Target, a bacterial DUF86 domain-containing protein: MLRDAESLIDIYDSAQLILSYCEDLDRDALRDNVEKQDAILRRIIIIGEATKRLSPAFRTKNNQIPWREIAGMRDMVVHEYDNVNLQEVWKVVTEDLPQLLRNIEPLLPSKPD

Starting design, an 86-residue minibinder: SLWNPSPEFKETARELAAYLKENLTEEQQERLAAGEDPPEDMEALKRALAAMPPDKLERVKEVAGYDKGMVGYMISYALWEIVYGQ

Modelled complex:
Amino acid sequence: MLRDAESLIDIYDSAQLILSYCEDLDRDALRDNVEKQDAILRRIIIIGEATKRLSPAFRTKNNQIPWREIAGMRDMVVHEYDNVNLQEVWKVVTEDLPQLLRNIEPLLPSKPD
Amino acid sequence: SLWNPSPEFKETARELAAYLKENLTEEQQERLAAGEDPPEDMEALKRALAAMPPDKLERVKEVAGYDKGMVGYMISYALWEIVYGQ
């Protein structure tokens, strides 16, 4: 479905941007870099919004991806921005985001390079 | 991590979902799960949470580590469970 394909591209692109923002960081450097914090949190919000736009059927078919958790994190960031635990953000970026990219990549619309 | 929550978190979130399902309208559940967050629906959510049996509300807070962000995360997770869970 075209709508799902656009949302998947948004998820993929934003996830790759987060990894690029963190390429030369460690957890302590992230704590001290408000610009990077805001950029990462903005992309987490975009990923969560795109997740919510996916059709329910698409999410059910691809339930190896933690859609509920991704959407819930977006809501936490939006509603509790000043209370976001950066250690938890760091864990998602380093431990879960690469797996999200691996799982999303085969689902992207077919497009020659 | 937040994208791999504990079994205890998931169990507590399902109990919260059952409570919210009975204390919000279906339309409120759908709008809140979608992230639309109209002020009336947000207020209804706050009233429903304030009316929870105190021991259940305390369990939510305890499992969330008394962290406001984690409480909010569990609420969102629960709303998704209502609307999209099986």

The site is largely helical. The binder's N-terminal loop lies against a hydrophobic patch around target Ile70, Met73 and Leu100, bordered by Asp96. Binder helix 5 runs past target Glu69, Gly72 and Asp75 toward the basic Lys52, Arg59 and Arg68. All structures here are computed, and each outcome comes from comparing predicted interfaces rather than from measurement.

The first variant changes helix 1 Lys10, which grazes target Glu69, to Ala. The prediction is unchanged. Alanine makes no lasting contact, so the lysine seems dispensable, but the starting sequence remains the working design.

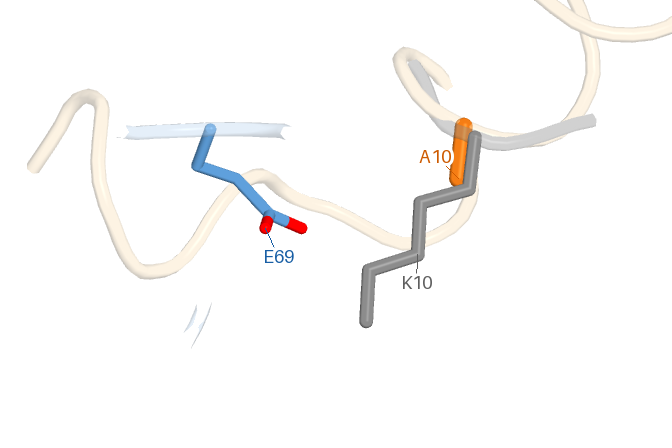
Lys10 to Ala near target Glu69, with the old side chain gray, the new one orange and target residues blue. Only one of the repeated predictions is pictured each time, with dashes for its possible hydrogen bonds; the text counts only contacts that most of the models share.

Leu2, in the N-terminal loop, rests on target Met73, Met76 and Glu88. Changing it to Gly is predicted to be tolerated, though it is not kept. Glycine only skims the surface, and a new hydrogen bond from the binder's Trp3 backbone to target Asp96 may compensate.

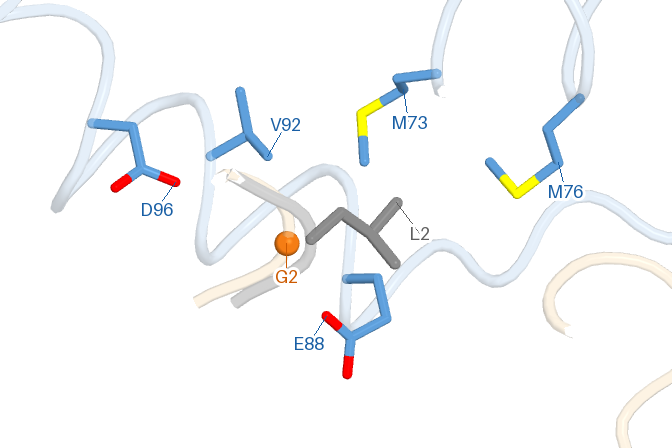
Leu2 to Gly, with target Met73, Met76 and Glu88.

Next come Lys10 to Ser, Lys68 to Arg and Glu81 to Asp. The lysines only brush the target, while Glu81 pairs with target Arg68. The variant comes out level in the prediction and is set aside. Asp81 preserves the salt bridge, and the new arginine adds one with target Glu80, to no net benefit.

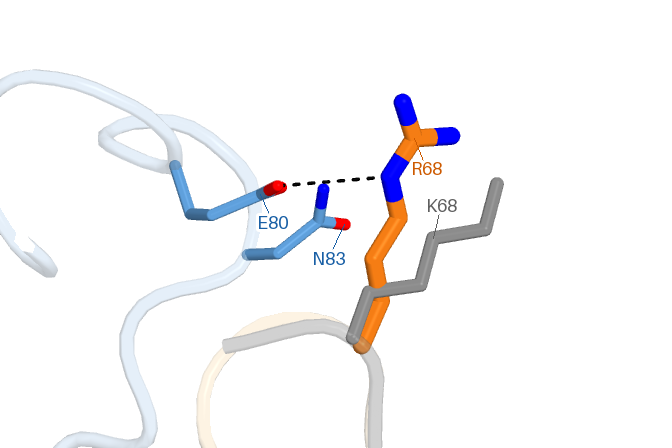
Lys68 to Arg, with target Glu80 and Asn83.

Trp3 to Lys is combined with Trp80 to Asp and Gly85 to Tyr. Trp3 covers the hydrophobic patch, Trp80 lies along the target's basic residues, and Gly85 grazes target Arg68. The modelled interface deteriorates severely, leaving no reliable pose. Charge on the hydrophobic patch is a plausible cause, although the changes cannot be separated.

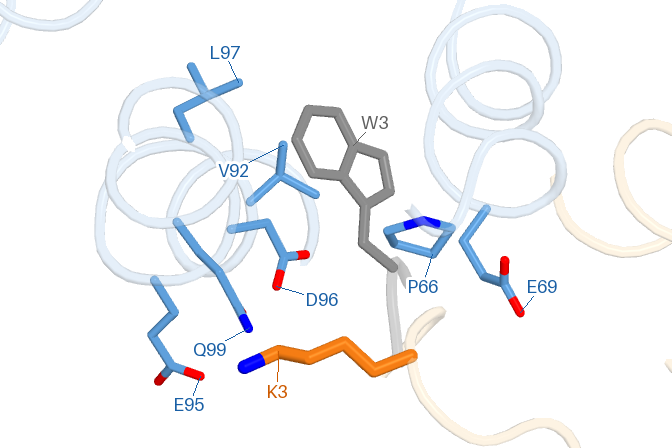
Trp3 to Lys, with target Val92, Asp96 and Leu97.

Tyr73, on helix 5, packs against target Glu69, Gly72, Met73 and Met76. With Tyr73 to Phe, the binder is predicted to bind better, and this becomes the working design. The ring keeps the same neighbors, so the hydroxyl was probably a poor fit beside the nonpolar methionines.

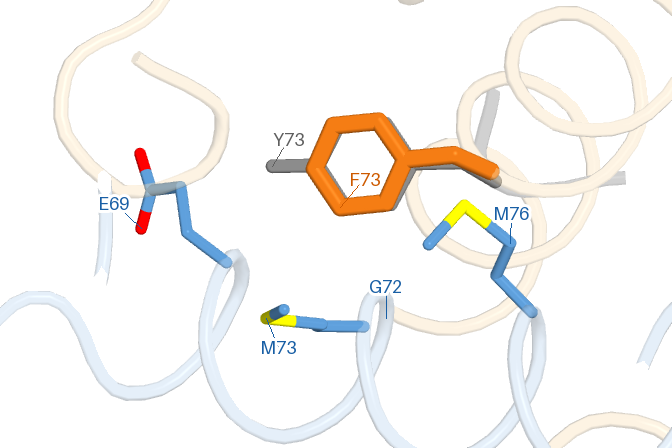
Tyr73 to Phe, with target Glu69, Gly72, Met73 and Met76.

Ser1 to Gln, Leu2 to Met and Phe73 to Arg alter a hydrogen bond to target Asp96 and the packing around target Met73 and Met76. The variant falls far behind in the prediction and cannot be placed with confidence. Replacing the ring with a charge is the most drastic step, and may be responsible.

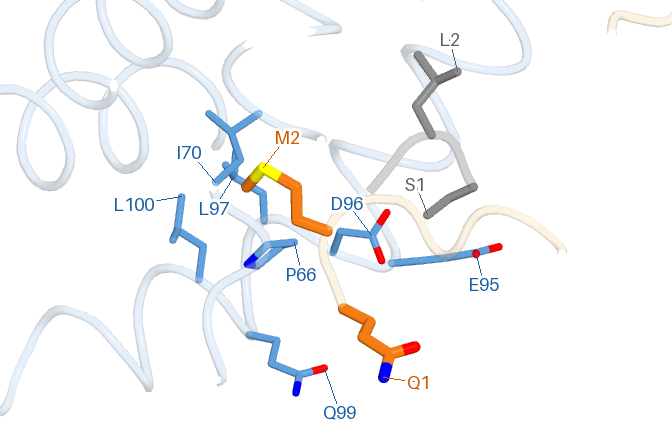
Ser1 to Gln and Leu2 to Met, overlaid on the earlier pose near target Asp96 and Leu100.

Loop residue Asp67, lightly touching target Asn83 and Asn85, is changed to Leu. The variant is predicted to bind more weakly. Leucine meets target Glu88, an unpromising partner for a hydrocarbon side chain, and binder Leu2 loses target Val92.

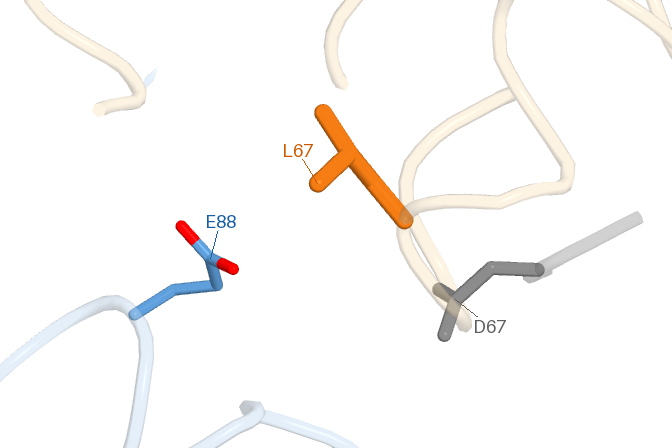
Asp67 to Leu beside target Glu88, with the old binder overlaid on the new pose.

Ser76, on helix 5, sits against target Gly72 and Asp75. Ser76 to Asp is predicted to be highly damaging, and no dependable pose emerges. A larger, negative side chain probably crowds this spot and repels target Asp75.

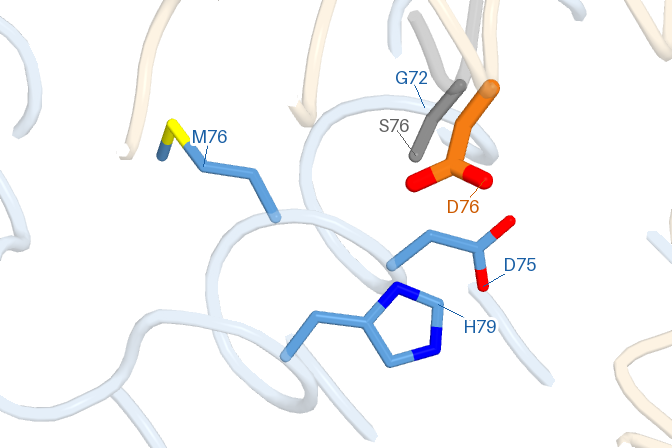
Ser76 to Asp, with target Gly72 and Asp75.

Trp3, which spans target Ile70, Met73, Val92, Leu97 and Leu100, is now changed to Leu. The modelled interface improves greatly, and the change is carried forward. Leucine retains target Ile70, Met73 and Leu100 and reaches Pro66 and Gln99. The backbones of binder residues 2 and 3 hydrogen-bond to target Asp96, and binder Asn4 bonds to target Gln99. The smaller hydrophobe apparently lets the loop settle more snugly.

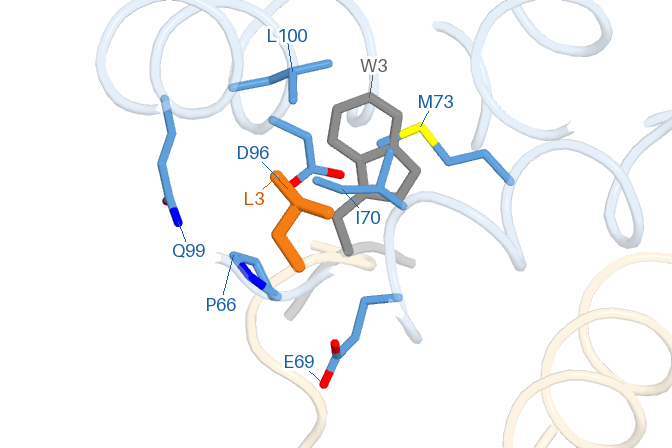
Trp3 to Leu, with target Pro66, Ile70, Met73, Asp96 and Leu100.

Asp67 to Ser, Phe73 to Asn and Tyr77 to Asp follow. Asp67 now hydrogen-bonds to target Asn85, while the rings rest on target Arg68, Glu69 and Gly72. The variant is predicted to bind much worse. Ser67 loses contact, Asn73 bonds to the target Gly72 backbone, and Asp77 pairs with target Arg68 but approaches the like-charged Glu69. These polar contacts seem poor substitutes for aromatic packing.

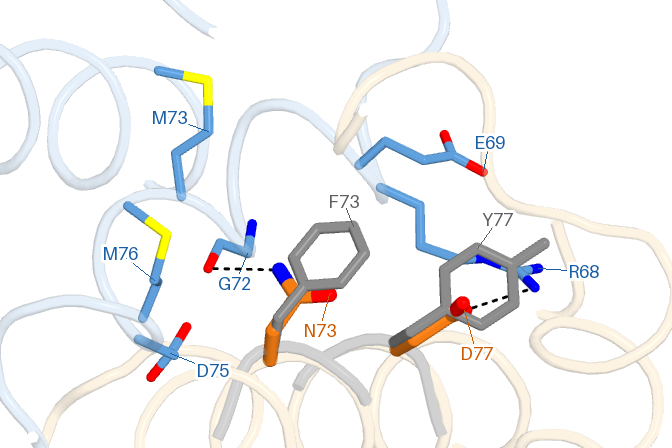
Phe73 to Asn and Tyr77 to Asp, with target Arg68, Glu69 and Gly72.

Glu81 to Leu replaces the helix 5 residue that forms a salt bridge with target Arg68. This is predicted to be very damaging. Leucine still packs against the arginine, but probably leaves its charge without an acidic partner.

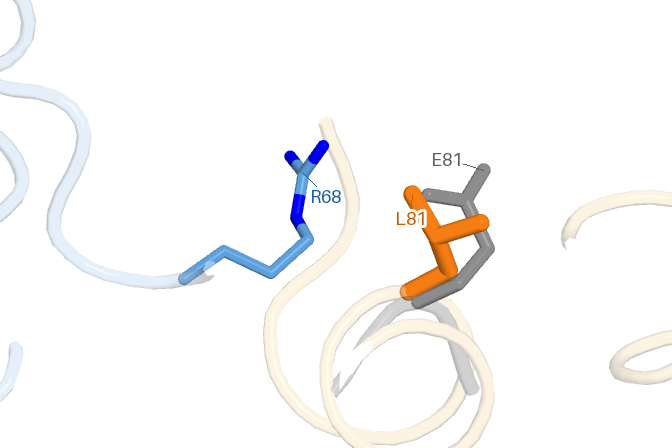
Glu81 to Leu, with target Arg68.

Another variant joins Ser1 to Asp, Ala34 to Arg and Gly72 to Ser. Ser1 hydrogen-bonds to target Asp96, while the others graze target Lys52 and Asp75, respectively. It comes out far behind in the prediction. Arg34 and Ser72 make only glancing contacts, but Asp1 sits near target Glu95 and Asp96, and the loop's backbone bonds to Asp96 disappear. Repulsion is a likely contributor.

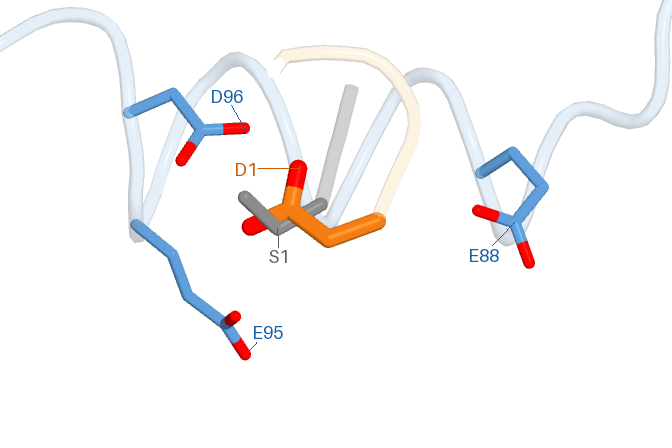
Ser1 to Asp, with target Glu88, Glu95 and Asp96.

Leu3 to Ser, Asp37 to Gly and Glu81 to Ile affect the residue on the hydrophobic patch and the salt bridges to target Arg74 and Arg68. Predicted binding is much weaker, with no trustworthy pose. Any of these losses could contribute.

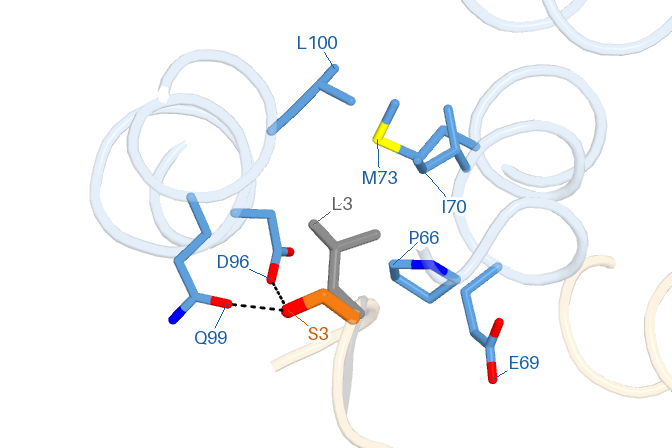
Leu3 to Ser, with target Ile70, Met73 and Leu100.

Binder Gly72, on helix 5, just reaches target Asp75. Changing it to Tyr is predicted to be neutral, and the glycine stays. The ring finds room against target His79 and Glu80, a gain perhaps offset by the N-terminal loop losing hydrogen bonds to target Asp96 and Gln99.

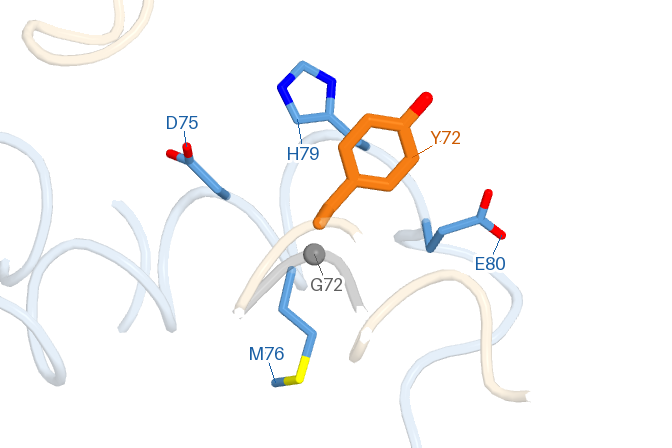
Binder Gly72 to Tyr, with target His79 and Glu80.

One turn earlier, Gly69 lies in light contact with target Asp75 and Met76. With Gly69 to Ala, the modelled interface deteriorates sharply. The methyl presses on target Met76 and Glu80, while binder Leu2 and Leu3 lose target Met73. Even this small addition may wedge the partners apart.

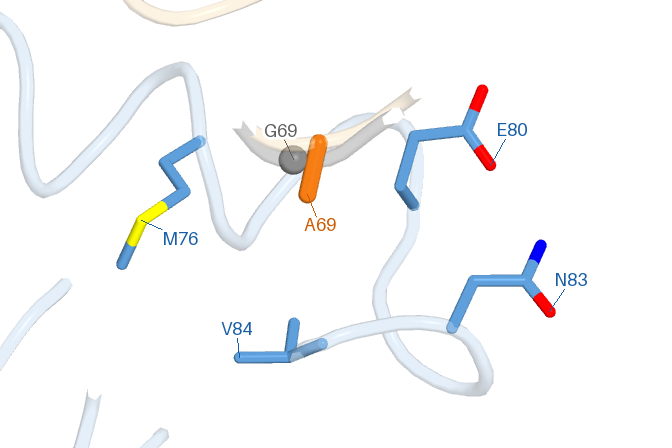
Gly69 to Ala, with target Met76 and Glu80.

Asn4 to Leu, Lys68 to Pro and Tyr77 to His replace a hydrogen bond to target Gln99, packing on target Glu80, and a ring over target Arg68 and Glu69. The variant is predicted to bind far more weakly. Histidine keeps the tyrosine's partners and hydrogen-bonds to them, but Leu4 and Pro68 scarcely reach the target. Proline may also disturb helix 5.

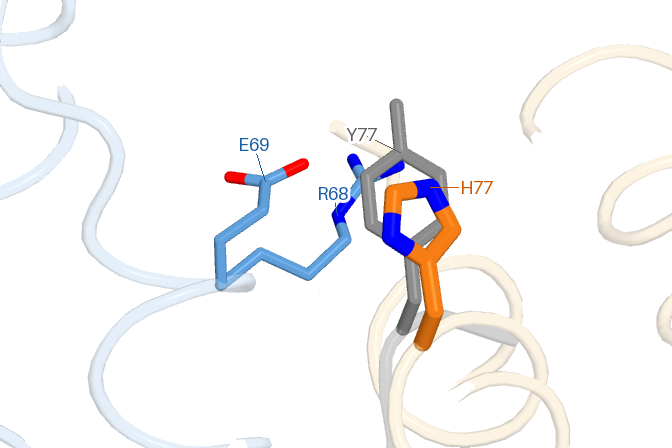
Tyr77 to His, with target Arg68 and Glu69.

Asp67 to Glu lengthens the side chain that hydrogen-bonds to target Asn85 near Glu88. The variant comes out behind in the prediction. Glutamate loses that bond, and the N-terminal loop's contacts loosen. Since leucine also fares poorly, the position seems to prefer aspartate's short, polar shape.

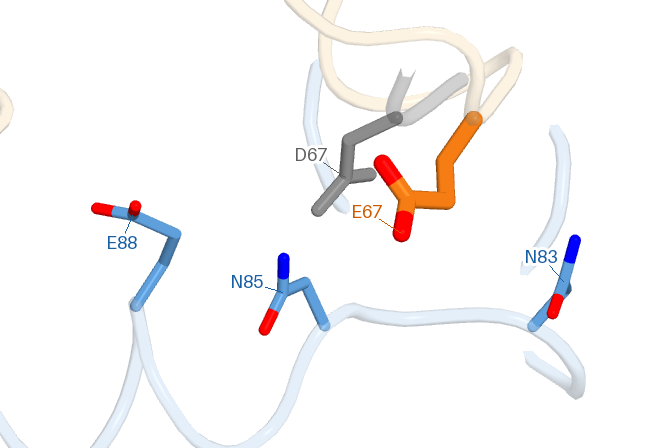
Asp67 to Glu, with target Asn83, Asn85 and Glu88.

Ala33 to Glu is combined with Trp80 to Asp and Glu81 to Leu. The backbone of Ala33, in helix 2, bonds to target Lys52; Trp80 lies on target Lys52, Arg59, Trp67, Arg68 and Ala71; and Glu81 pairs with target Arg68. The combination is predicted to be advantageous and becomes the working design. Glu33 keeps the backbone bond, Asp80 forms salt bridges with target Arg59 and Arg68, and Leu81 packs on Arg68. Binder Tyr84 also gains target Pro56 and Arg59. Asp80 plausibly supplies the charge that was missing when Glu81 to Leu stood alone, though no single change can be credited.

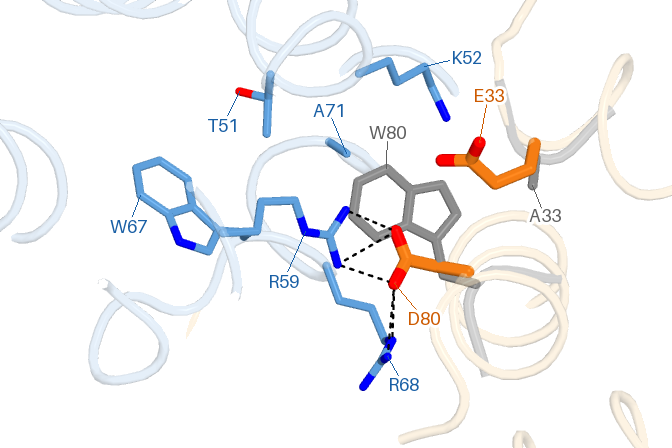
Trp80 to Asp and Ala33 to Glu, with target Lys52, Arg59 and Arg68.

Leu2 to Arg, Leu3 to Arg and Tyr84 to Ile replace the leucines on the hydrophobic patch and the ring on target Pro56 and Arg59. The variant is predicted to bind far worse, and its placement is uncertain. Despite nearby target acids, the patch probably suits arginine poorly, and the lost ring may matter too.

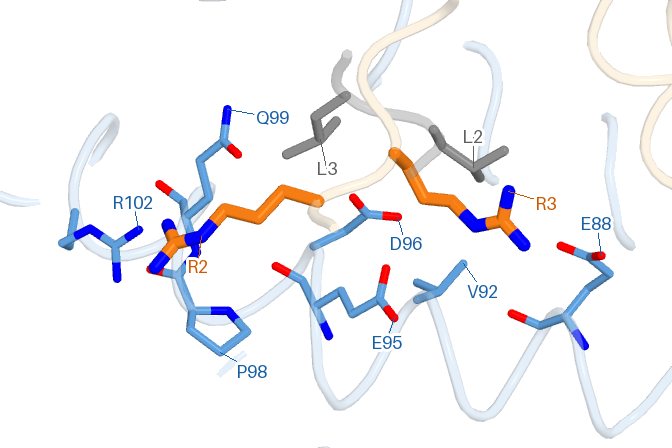
Leu2 to Arg and Leu3 to Arg, overlaid on the earlier pose near target Val92, Glu95 and Asp96.

The best design carries Trp3 to Leu, Ala33 to Glu, Tyr73 to Phe, Trp80 to Asp and Glu81 to Leu. It has a confidently modelled interface and is predicted to bind far better than the start.

Final sequence: SLLNPSPEFKETARELAAYLKENLTEEQQERLEAGEDPPEDMEALKRALAAMPPDKLERVKEVAGYDKGMVGFMISYALDLIVYGQ

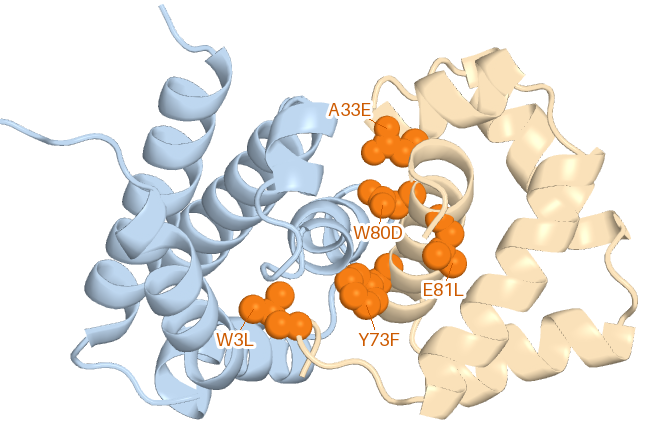
The final complex, with the target pale blue, the binder pale orange and side chains that differ from the start as orange spheres.

Against this target, the predictions favor a medium-sized hydrophobe such as leucine at binder position 3, covering target Ile70, Met73 and Leu100, in a loop that hydrogen-bonds to target Asp96 and Gln99. On helix 5 they favor phenylalanine at 73, a ring at 77, and an acid at 80 or 81 facing target Arg68. Asp67, Gly69 and a small, uncharged residue at 76 appear worth preserving, whereas binder positions 10 and 72 are more forgiving. The predictions argue against charge on the hydrophobic patch, acids beside target Asp75 or Asp96, added bulk at binder position 69, and leaving target Arg68 unpaired.